# Recognition of a DUF3969 domain-containing protein by a helical minibinder

A histidine, able both to hydrogen-bond and to offer a flat ring for packing, stood among the acidic side chains of this site. It belonged to the target, a DUF3969 domain-containing protein from Bacillaceae. All structures and binding effects described here were inferred by computation, not measured.

Target sequence, possibly a single domain: MDQLLLNATSKEELEKILLLNVVGLIEGINENSITIEEAEKVLFSPYIMKLVDSMGISKEVLEVIHLGTELEDVESLIPEKLPESLIEIKEKSINLLEKRKEHKFQDKVIKKY

Starting minibinder of 71 residues: SDVRALYEKIRENNIDDPAVYEEMMKLIKAMREVKFAEGEDEETRRRAGEGVKRAYERLAELVERLIAARQ

A model of the two together, with the target as the first chain:
Amino acid sequence: MDQLLLNATSKEELEKILLLNVVGLIEGINENSITIEEAEKVLFSPYIMKLVDSMGISKEVLEVIHLGTELEDVESLIPEKLPESLIEIKEKSINLLEKRKEHKFQDKVIKKY
Amino acid sequence: SDVRALYEKIRENNIDDPAVYEEMMKLIKAMREVKFAEGEDEETRRRAGEGVKRAYERLAELVERLIAARQ
């Protein structure tokens, strides 16, 4: 089976791709369409944190991913606060996307691998 | 676990206090730092564990004070 690559050609493009994925995962969790465990496999894990940190993304973008890695414990230990955590992550991510509004994608992001 | 029992105690006593919420989130963050410290050197792992211990103790003390104040 062919594979698809999400391609970023700059730090700003990588940050926007990460933030879009954060928002999508948060909405999926909020609507019970994806579990937190699945979201960890996509983005919210120590592996991804270490990887993107090594690529030099901003601390603000790292922070929203880090908040995402806390969601499993929030759900397990204090589930009544889960909605507030989801809202916080989404609002921060949207704000970071707004700050990057002028940094346009230069080409198709999805490419055949 | 001691952490889960403490969080259930907060819920059972109907403690709805912003300071308690803040300390609960700090403890969750400290627990995540232990997971991030896996694969790091012994001192880093030890400091992460101490962080959990301190965060747990702060929350437990706050909770006991709030329960006592209601009696």

The binder's second helix ran past that histidine, His66, and along the target's Glu70, Asp73 and Val74. Its first helix met the target's Leu77 and Ile78. Each variant was made from the best binder at that point, called the parent sequence.

## 1. Met24 to Tyr

Changing Met24 to Tyr in helix 2 was predicted to weaken binding. Methionine had rested against the target's Ile78, whereas the variant could not be placed reliably on the target. A rigid ring may have been too bulky here.

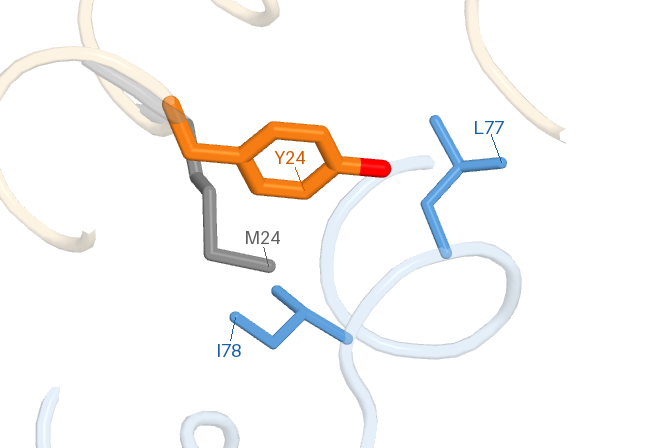
Met24 to Tyr near target Leu77 and Ile78, with the old side chain gray, the new one orange and target residues blue. Dashes in these pictures mark polar contacts in a single prediction; the text follows the consensus of the predictions, so the two can differ.

## 2. Tyr7 to Val

With Tyr7 to Val in helix 1, predicted binding was essentially unchanged, and the parent sequence stayed. Tyrosine had covered the target's Leu77 and Ile78, while valine reached only Leu77. New contacts may have compensated: binder Val3 met Leu77, and the backbone of binder Glu38 hydrogen-bonded to target Lys50.

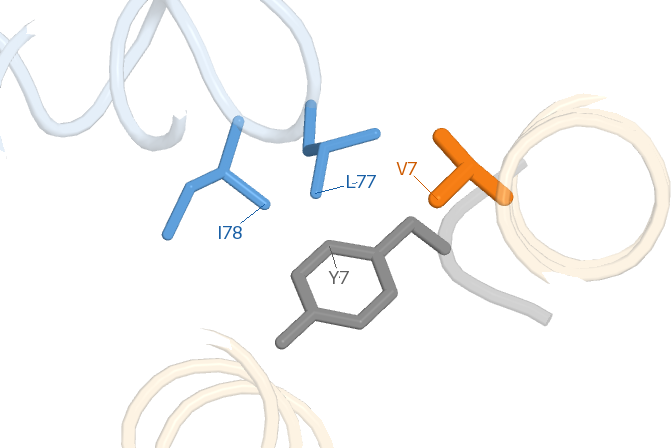
Tyr7 to Val beside target Leu77 and Ile78.

## 3. Glu33 to Phe

The helix 2 replacement Glu33 to Phe made the design less likely to bind, by the model. Glutamate had hydrogen-bonded to the target's His66, a role phenylalanine cannot fill. No dependable arrangement of the complex emerged, leaving the cause uncertain.

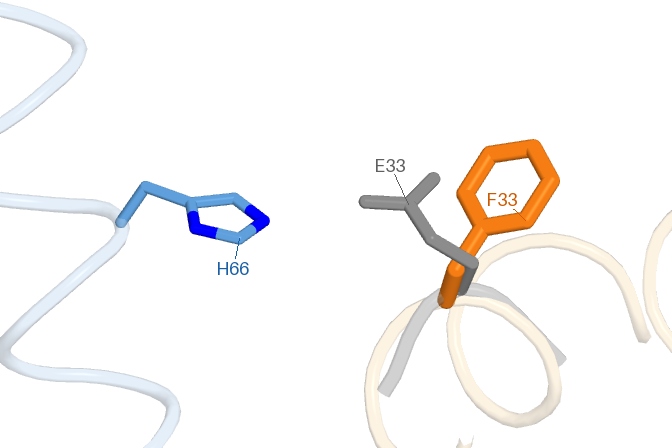
Glu33 to Phe near target His66, with the variant overlaid on the earlier design's pose.

## 4. Tyr21 to Arg

Predicted binding was reduced by Tyr21 to Arg in helix 2. The ring had lain against the target's Lys81, so arginine may have brought like charges together, although the variant's placement was too uncertain to show this.

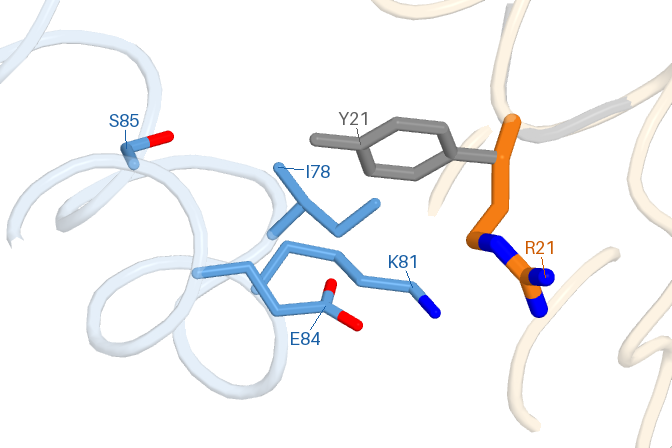
Tyr21 to Arg, overlaid on the earlier design's pose, near target Ile78, Lys81, Glu84 and Ser85.

## 5. Arg11 to His

Arg11 to His, in helix 1, was predicted to be damaging. Arginine had hydrogen-bonded to the backbone of target Leu77 and formed a salt bridge with target Glu80. Histidine, shorter and mostly neutral, probably could not do the same, though no reliable complex was obtained.

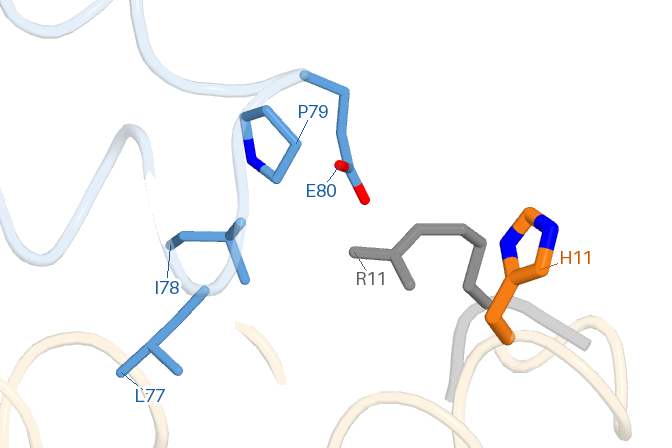
Arg11 to His beside target Leu77, Ile78, Pro79 and Glu80.

## 6. Met24 to Ala

Met24 to Ala was predicted to be tolerated, but was not adopted. Alanine only grazed the target's Ile78, and binder Met31 lost contact with target Leu77. Taken with the tyrosine variant, this suggested that excess bulk mattered more here than lost packing.

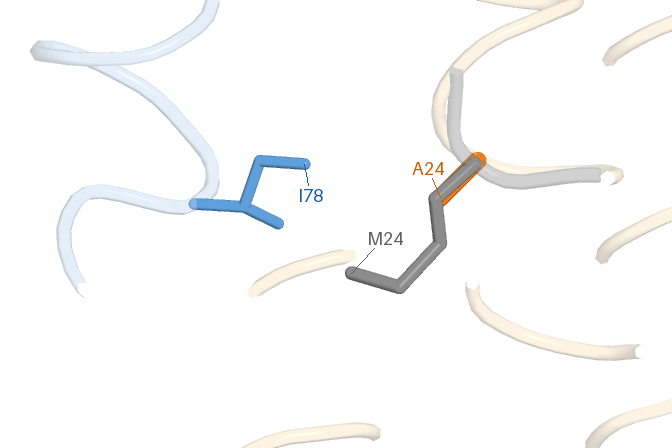
Met24 to Ala next to target Ile78.

## 7. Lys29 to Arg

Lys29 to Arg, in helix 2, was predicted to strengthen binding, and the variant became the parent sequence. Lysine had leaned on the target's His66. Arginine kept that contact, packed against target Glu70 and formed salt bridges with Glu63 and Glu70, plausibly because its broad guanidinium group could span the carboxylates. Elsewhere, the backbone of binder Glu38 bonded to target Lys50, while binder Met31 left target Leu77.

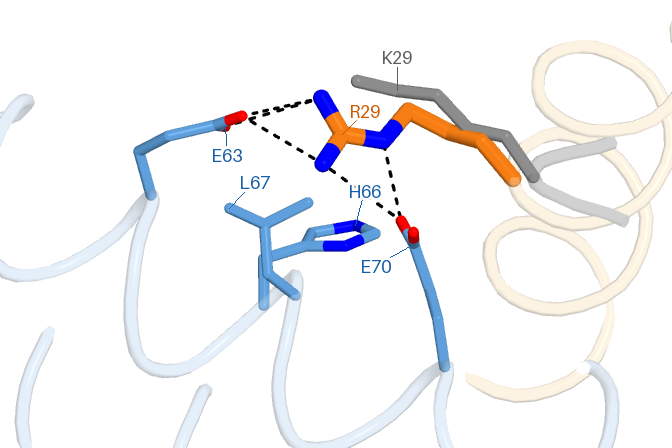
Lys29 to Arg among target Glu63, His66, Leu67 and Glu70.

## 8. Tyr21 to Gln and Glu38 to Tyr

When Tyr21 to Gln was combined with Glu38 to Tyr in a loop, predicted binding was weaker. Glutamine scarcely reached the target's Lys81, whereas position 38 kept its backbone bond to target Lys50. Binder Arg29 also lost its packing against target Glu70, and binder Arg32 a salt bridge with target Glu72. Loss of the ring at 21 seemed the likelier cause, but neither replacement was tested alone.

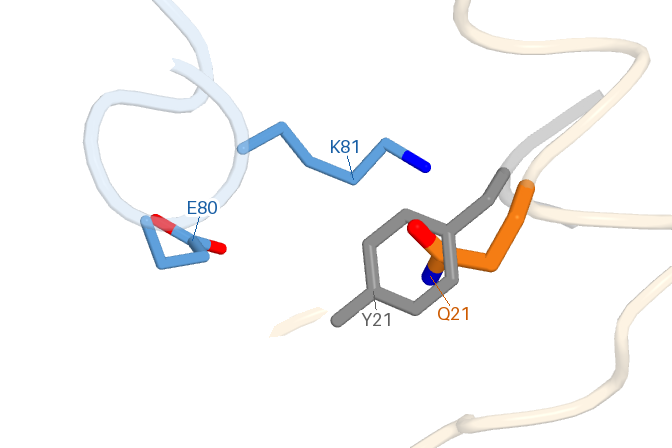
Tyr21 to Gln near target Glu80 and Lys81.

## 9. Arg4 to Lys

Exchanging Arg4 for Lys in helix 1 reduced predicted binding. Arginine had hydrogen-bonded to the side chain and backbone of target Ser76 and touched Leu77, whereas lysine found no lasting partner. Binder Arg11 also lost its bond to the Leu77 backbone, although binder Met25 gained contact with target Ile78. Charge alone apparently did not suffice in this background.

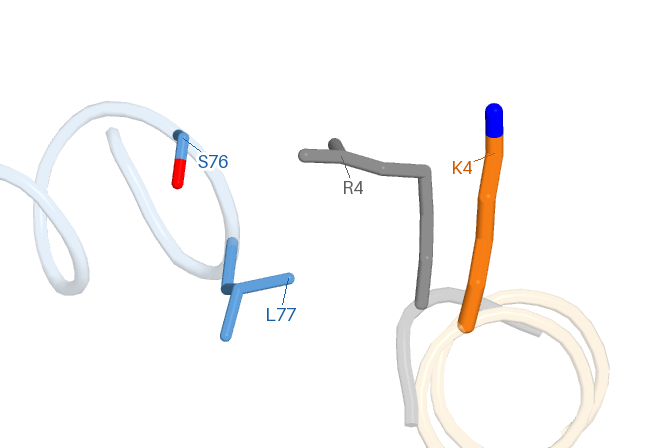
Arg4 to Lys beside target Ser76 and Leu77.

## 10. Glu40 to Asp

The binder's loop replacement Glu40 to Asp left predicted binding about the same and was not kept. Either acid made only glancing contact with the target's Lys50, so shortening it probably had little to disturb.

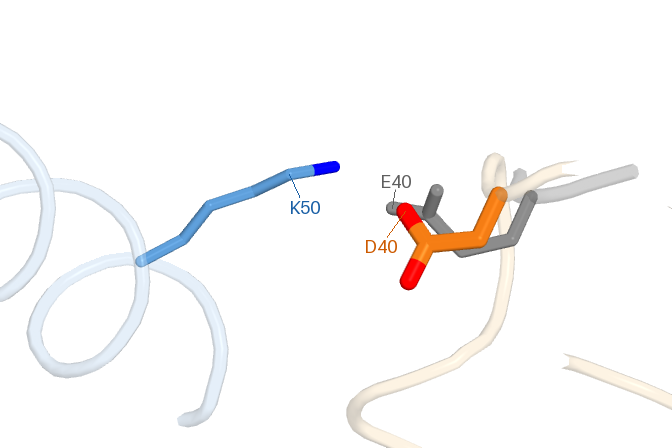
Binder Glu40 to Asp near target Lys50.

## 11. Tyr7 to Phe and Met25 to Arg

Together, Tyr7 to Phe and Met25 to Arg greatly improved predicted binding, and both entered the parent sequence. Phenylalanine preserved the ring's contacts with target Leu77 and Ile78. In helix 2, position 25 traded packing against target Val74 for a salt bridge with Glu88, and binder Met31 returned to Leu77. A less polar ring and a new charge pair could each have helped; this variant did not separate them.

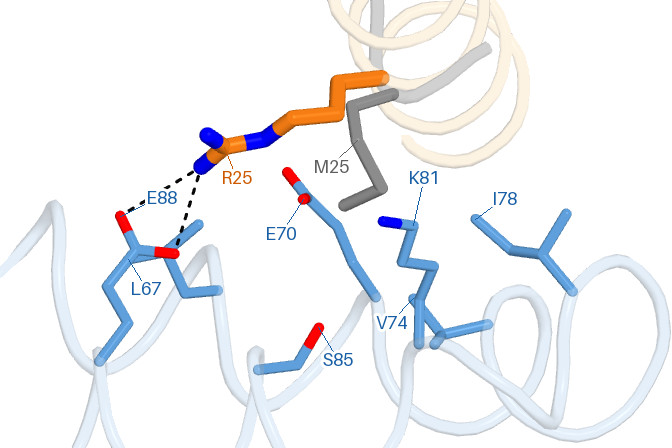
Met25 to Arg amid target residues including Val74, Ile78 and Glu88.

## 12. Arg32 to Ser

Arg32 to Ser, in helix 2, was predicted to be advantageous and was carried forward. Arginine had contacted the target's Thr69 and Glu70 and paired with its Glu72 and Asp73. Serine instead hydrogen-bonded to target His66. Binder Arg29 gained a bond to that histidine as binder Glu33 lost its own, and binder Lys35 paired with Asp73. The small side chain may have let its neighbours settle more favorably.

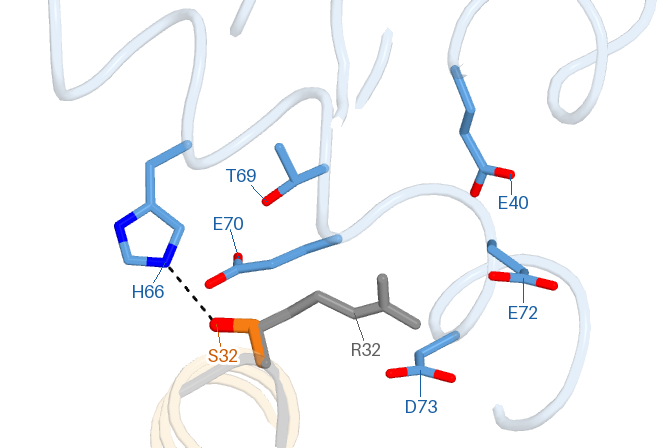
Arg32 to Ser with target Glu40, His66, Thr69, Glu70, Glu72 and Asp73.

## 13. Glu61 to Asp

Predicted binding was practically unaltered by Glu61 to Asp, and the parent sequence stood. This helix 3 position had no persistent contact with the target before or after.

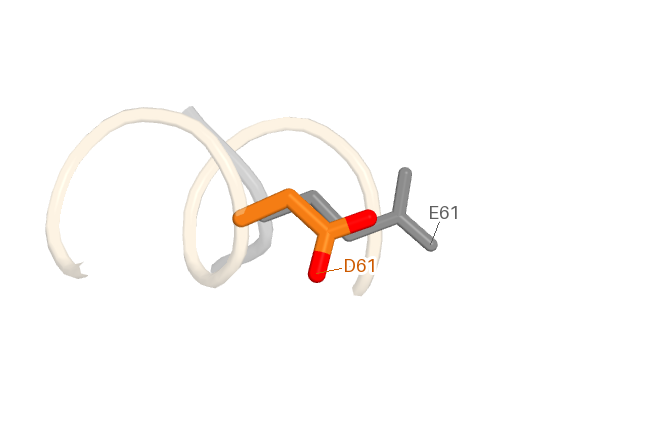
Glu61 to Asp, with no target residue near enough to be drawn.

## 14. Tyr21 to Lys

With Tyr21 to Lys, the design was far less likely to bind, by the model. Tyrosine had packed against the target's Lys81 and Glu84, and lysine held neither. Binder Arg25 also lost its salt bridge with target Glu88, and binder Ile28 its contacts with target Asp73 and Val74. The ring thus appeared to support this whole stretch of helix 2.

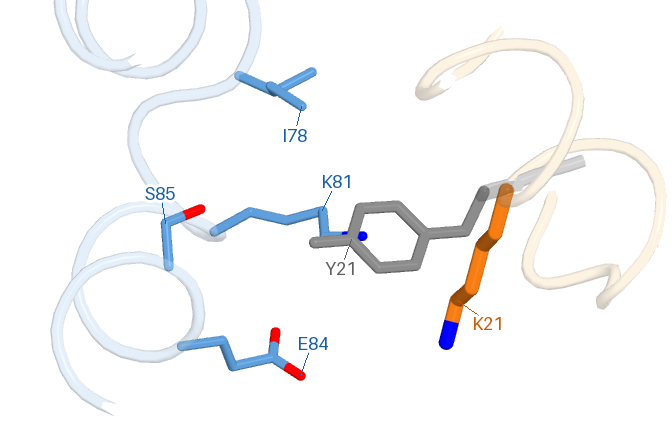
Tyr21 to Lys near target Ile78, Lys81, Glu84 and Ser85.

## 15. Arg4 to Lys and Gly49 to Glu

Arg4 to Lys with Gly49 to Glu was predicted to be tolerated, without displacing the parent sequence. Lysine gave up the hydrogen bonds to target Ser76 but this time stayed against Leu77, joined by binder Val3. Position 49, in helix 3, remained out of steady contact. The retained packing may explain the milder result than in variant 9, though the background and the accompanying replacement also differed.

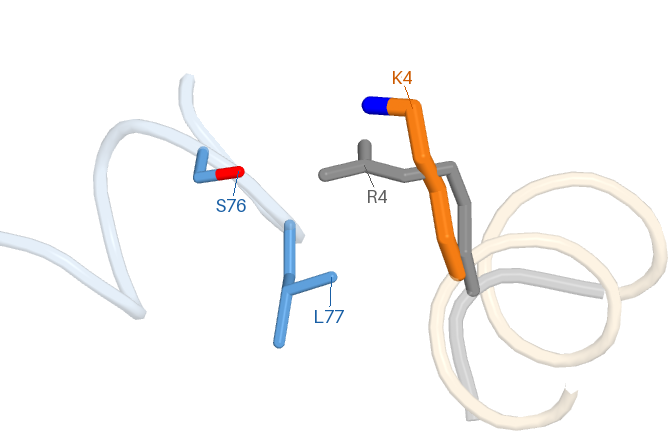
Arg4 to Lys alongside target Ser76 and Leu77.

## 16. Arg29 to Met

After Arg29 to Met, predicted binding was much weaker. Methionine merely brushed the target's His66 and Glu70, forfeiting the hydrogen bond to His66 and the salt bridges with Glu63 and Glu70. Binder Ser32 switched to target Thr69, binder Glu33 regained His66, and binder Tyr21 lost target Glu84. A long side chain without charge seemed a poor match for this acidic patch.

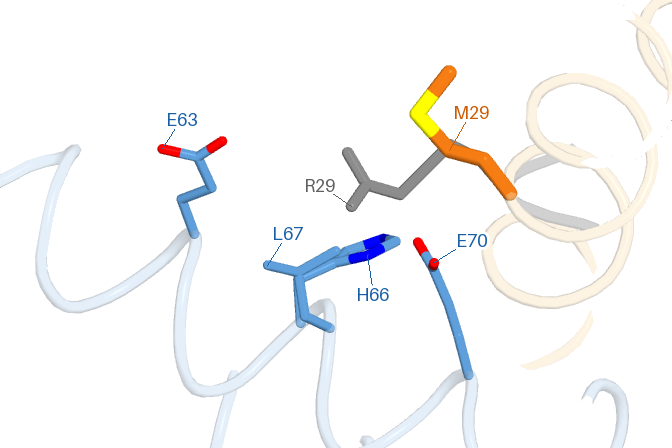
Arg29 to Met among target Glu63, His66, Leu67 and Glu70.

## 17. Phe7 to Tyr

The reversal Phe7 to Tyr was predicted to weaken binding sharply. Either ring covered the target's Leu77 and Ile78, but with tyrosine, binder Arg4 lost its hold on target Ser76 and Leu77. New contacts from binder Val3, Tyr21 and Ser32 did not compensate. The hydroxyl may have been awkward to accommodate beside this nonpolar patch, which suggested that Phe7 had contributed to the gain in variant 11.

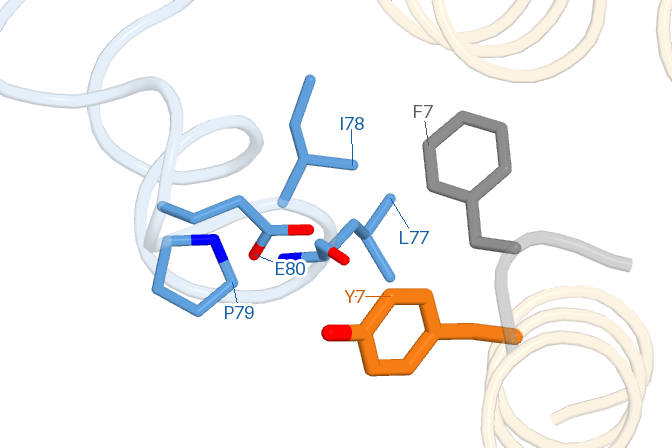
Phe7 to Tyr beside target Leu77, Ile78, Pro79 and Glu80.

## The resulting design and the target's preferences

Variant 12 was the best overall, with far stronger predicted binding than the start. It carried Tyr7 to Phe, Met25 to Arg, Lys29 to Arg and Arg32 to Ser.

Final sequence: SDVRALFEKIRENNIDDPAVYEEMRKLIRAMSEVKFAEGEDEETRRRAGEGVKRAYERLAELVERLIAARQ

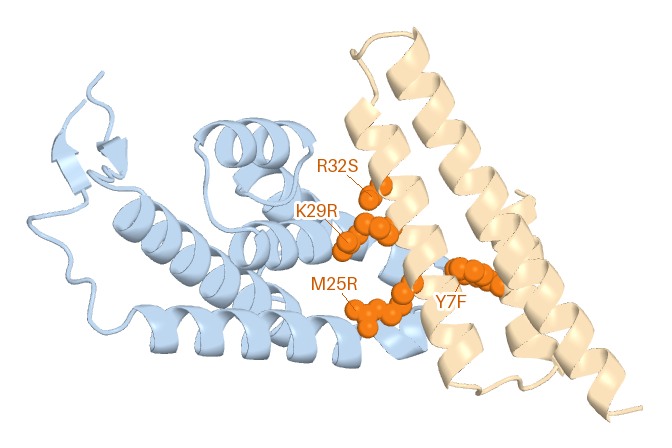
The whole final complex, with the target pale blue, the binder pale orange and side chains that differ from the start as orange spheres.

Around the target's His66, the predictions favored arginine at binder position 29, bridging target Glu63 and Glu70, and a small polar serine at 32. Binder Arg25 and Lys35 extended the charge pairing to target Glu88 and Asp73, though neither was tested alone. At the target's Leu77 and Ile78, they favored phenylalanine at 7, flanked by arginine at 11 and, less strictly, at 4. Tyrosine at 21 was preferred against target Lys81 and Glu84. Binder Ile28 and Phe36 supplied broad nonpolar packing but were never varied.

The predictions disfavored tyrosine at binder positions 7 and 24, histidine at 11, flexible polar or basic side chains at 21, uncharged methionine at 29 and phenylalanine at 33. Shortening the binder's acids at 40 and 61 offered no predicted advantage.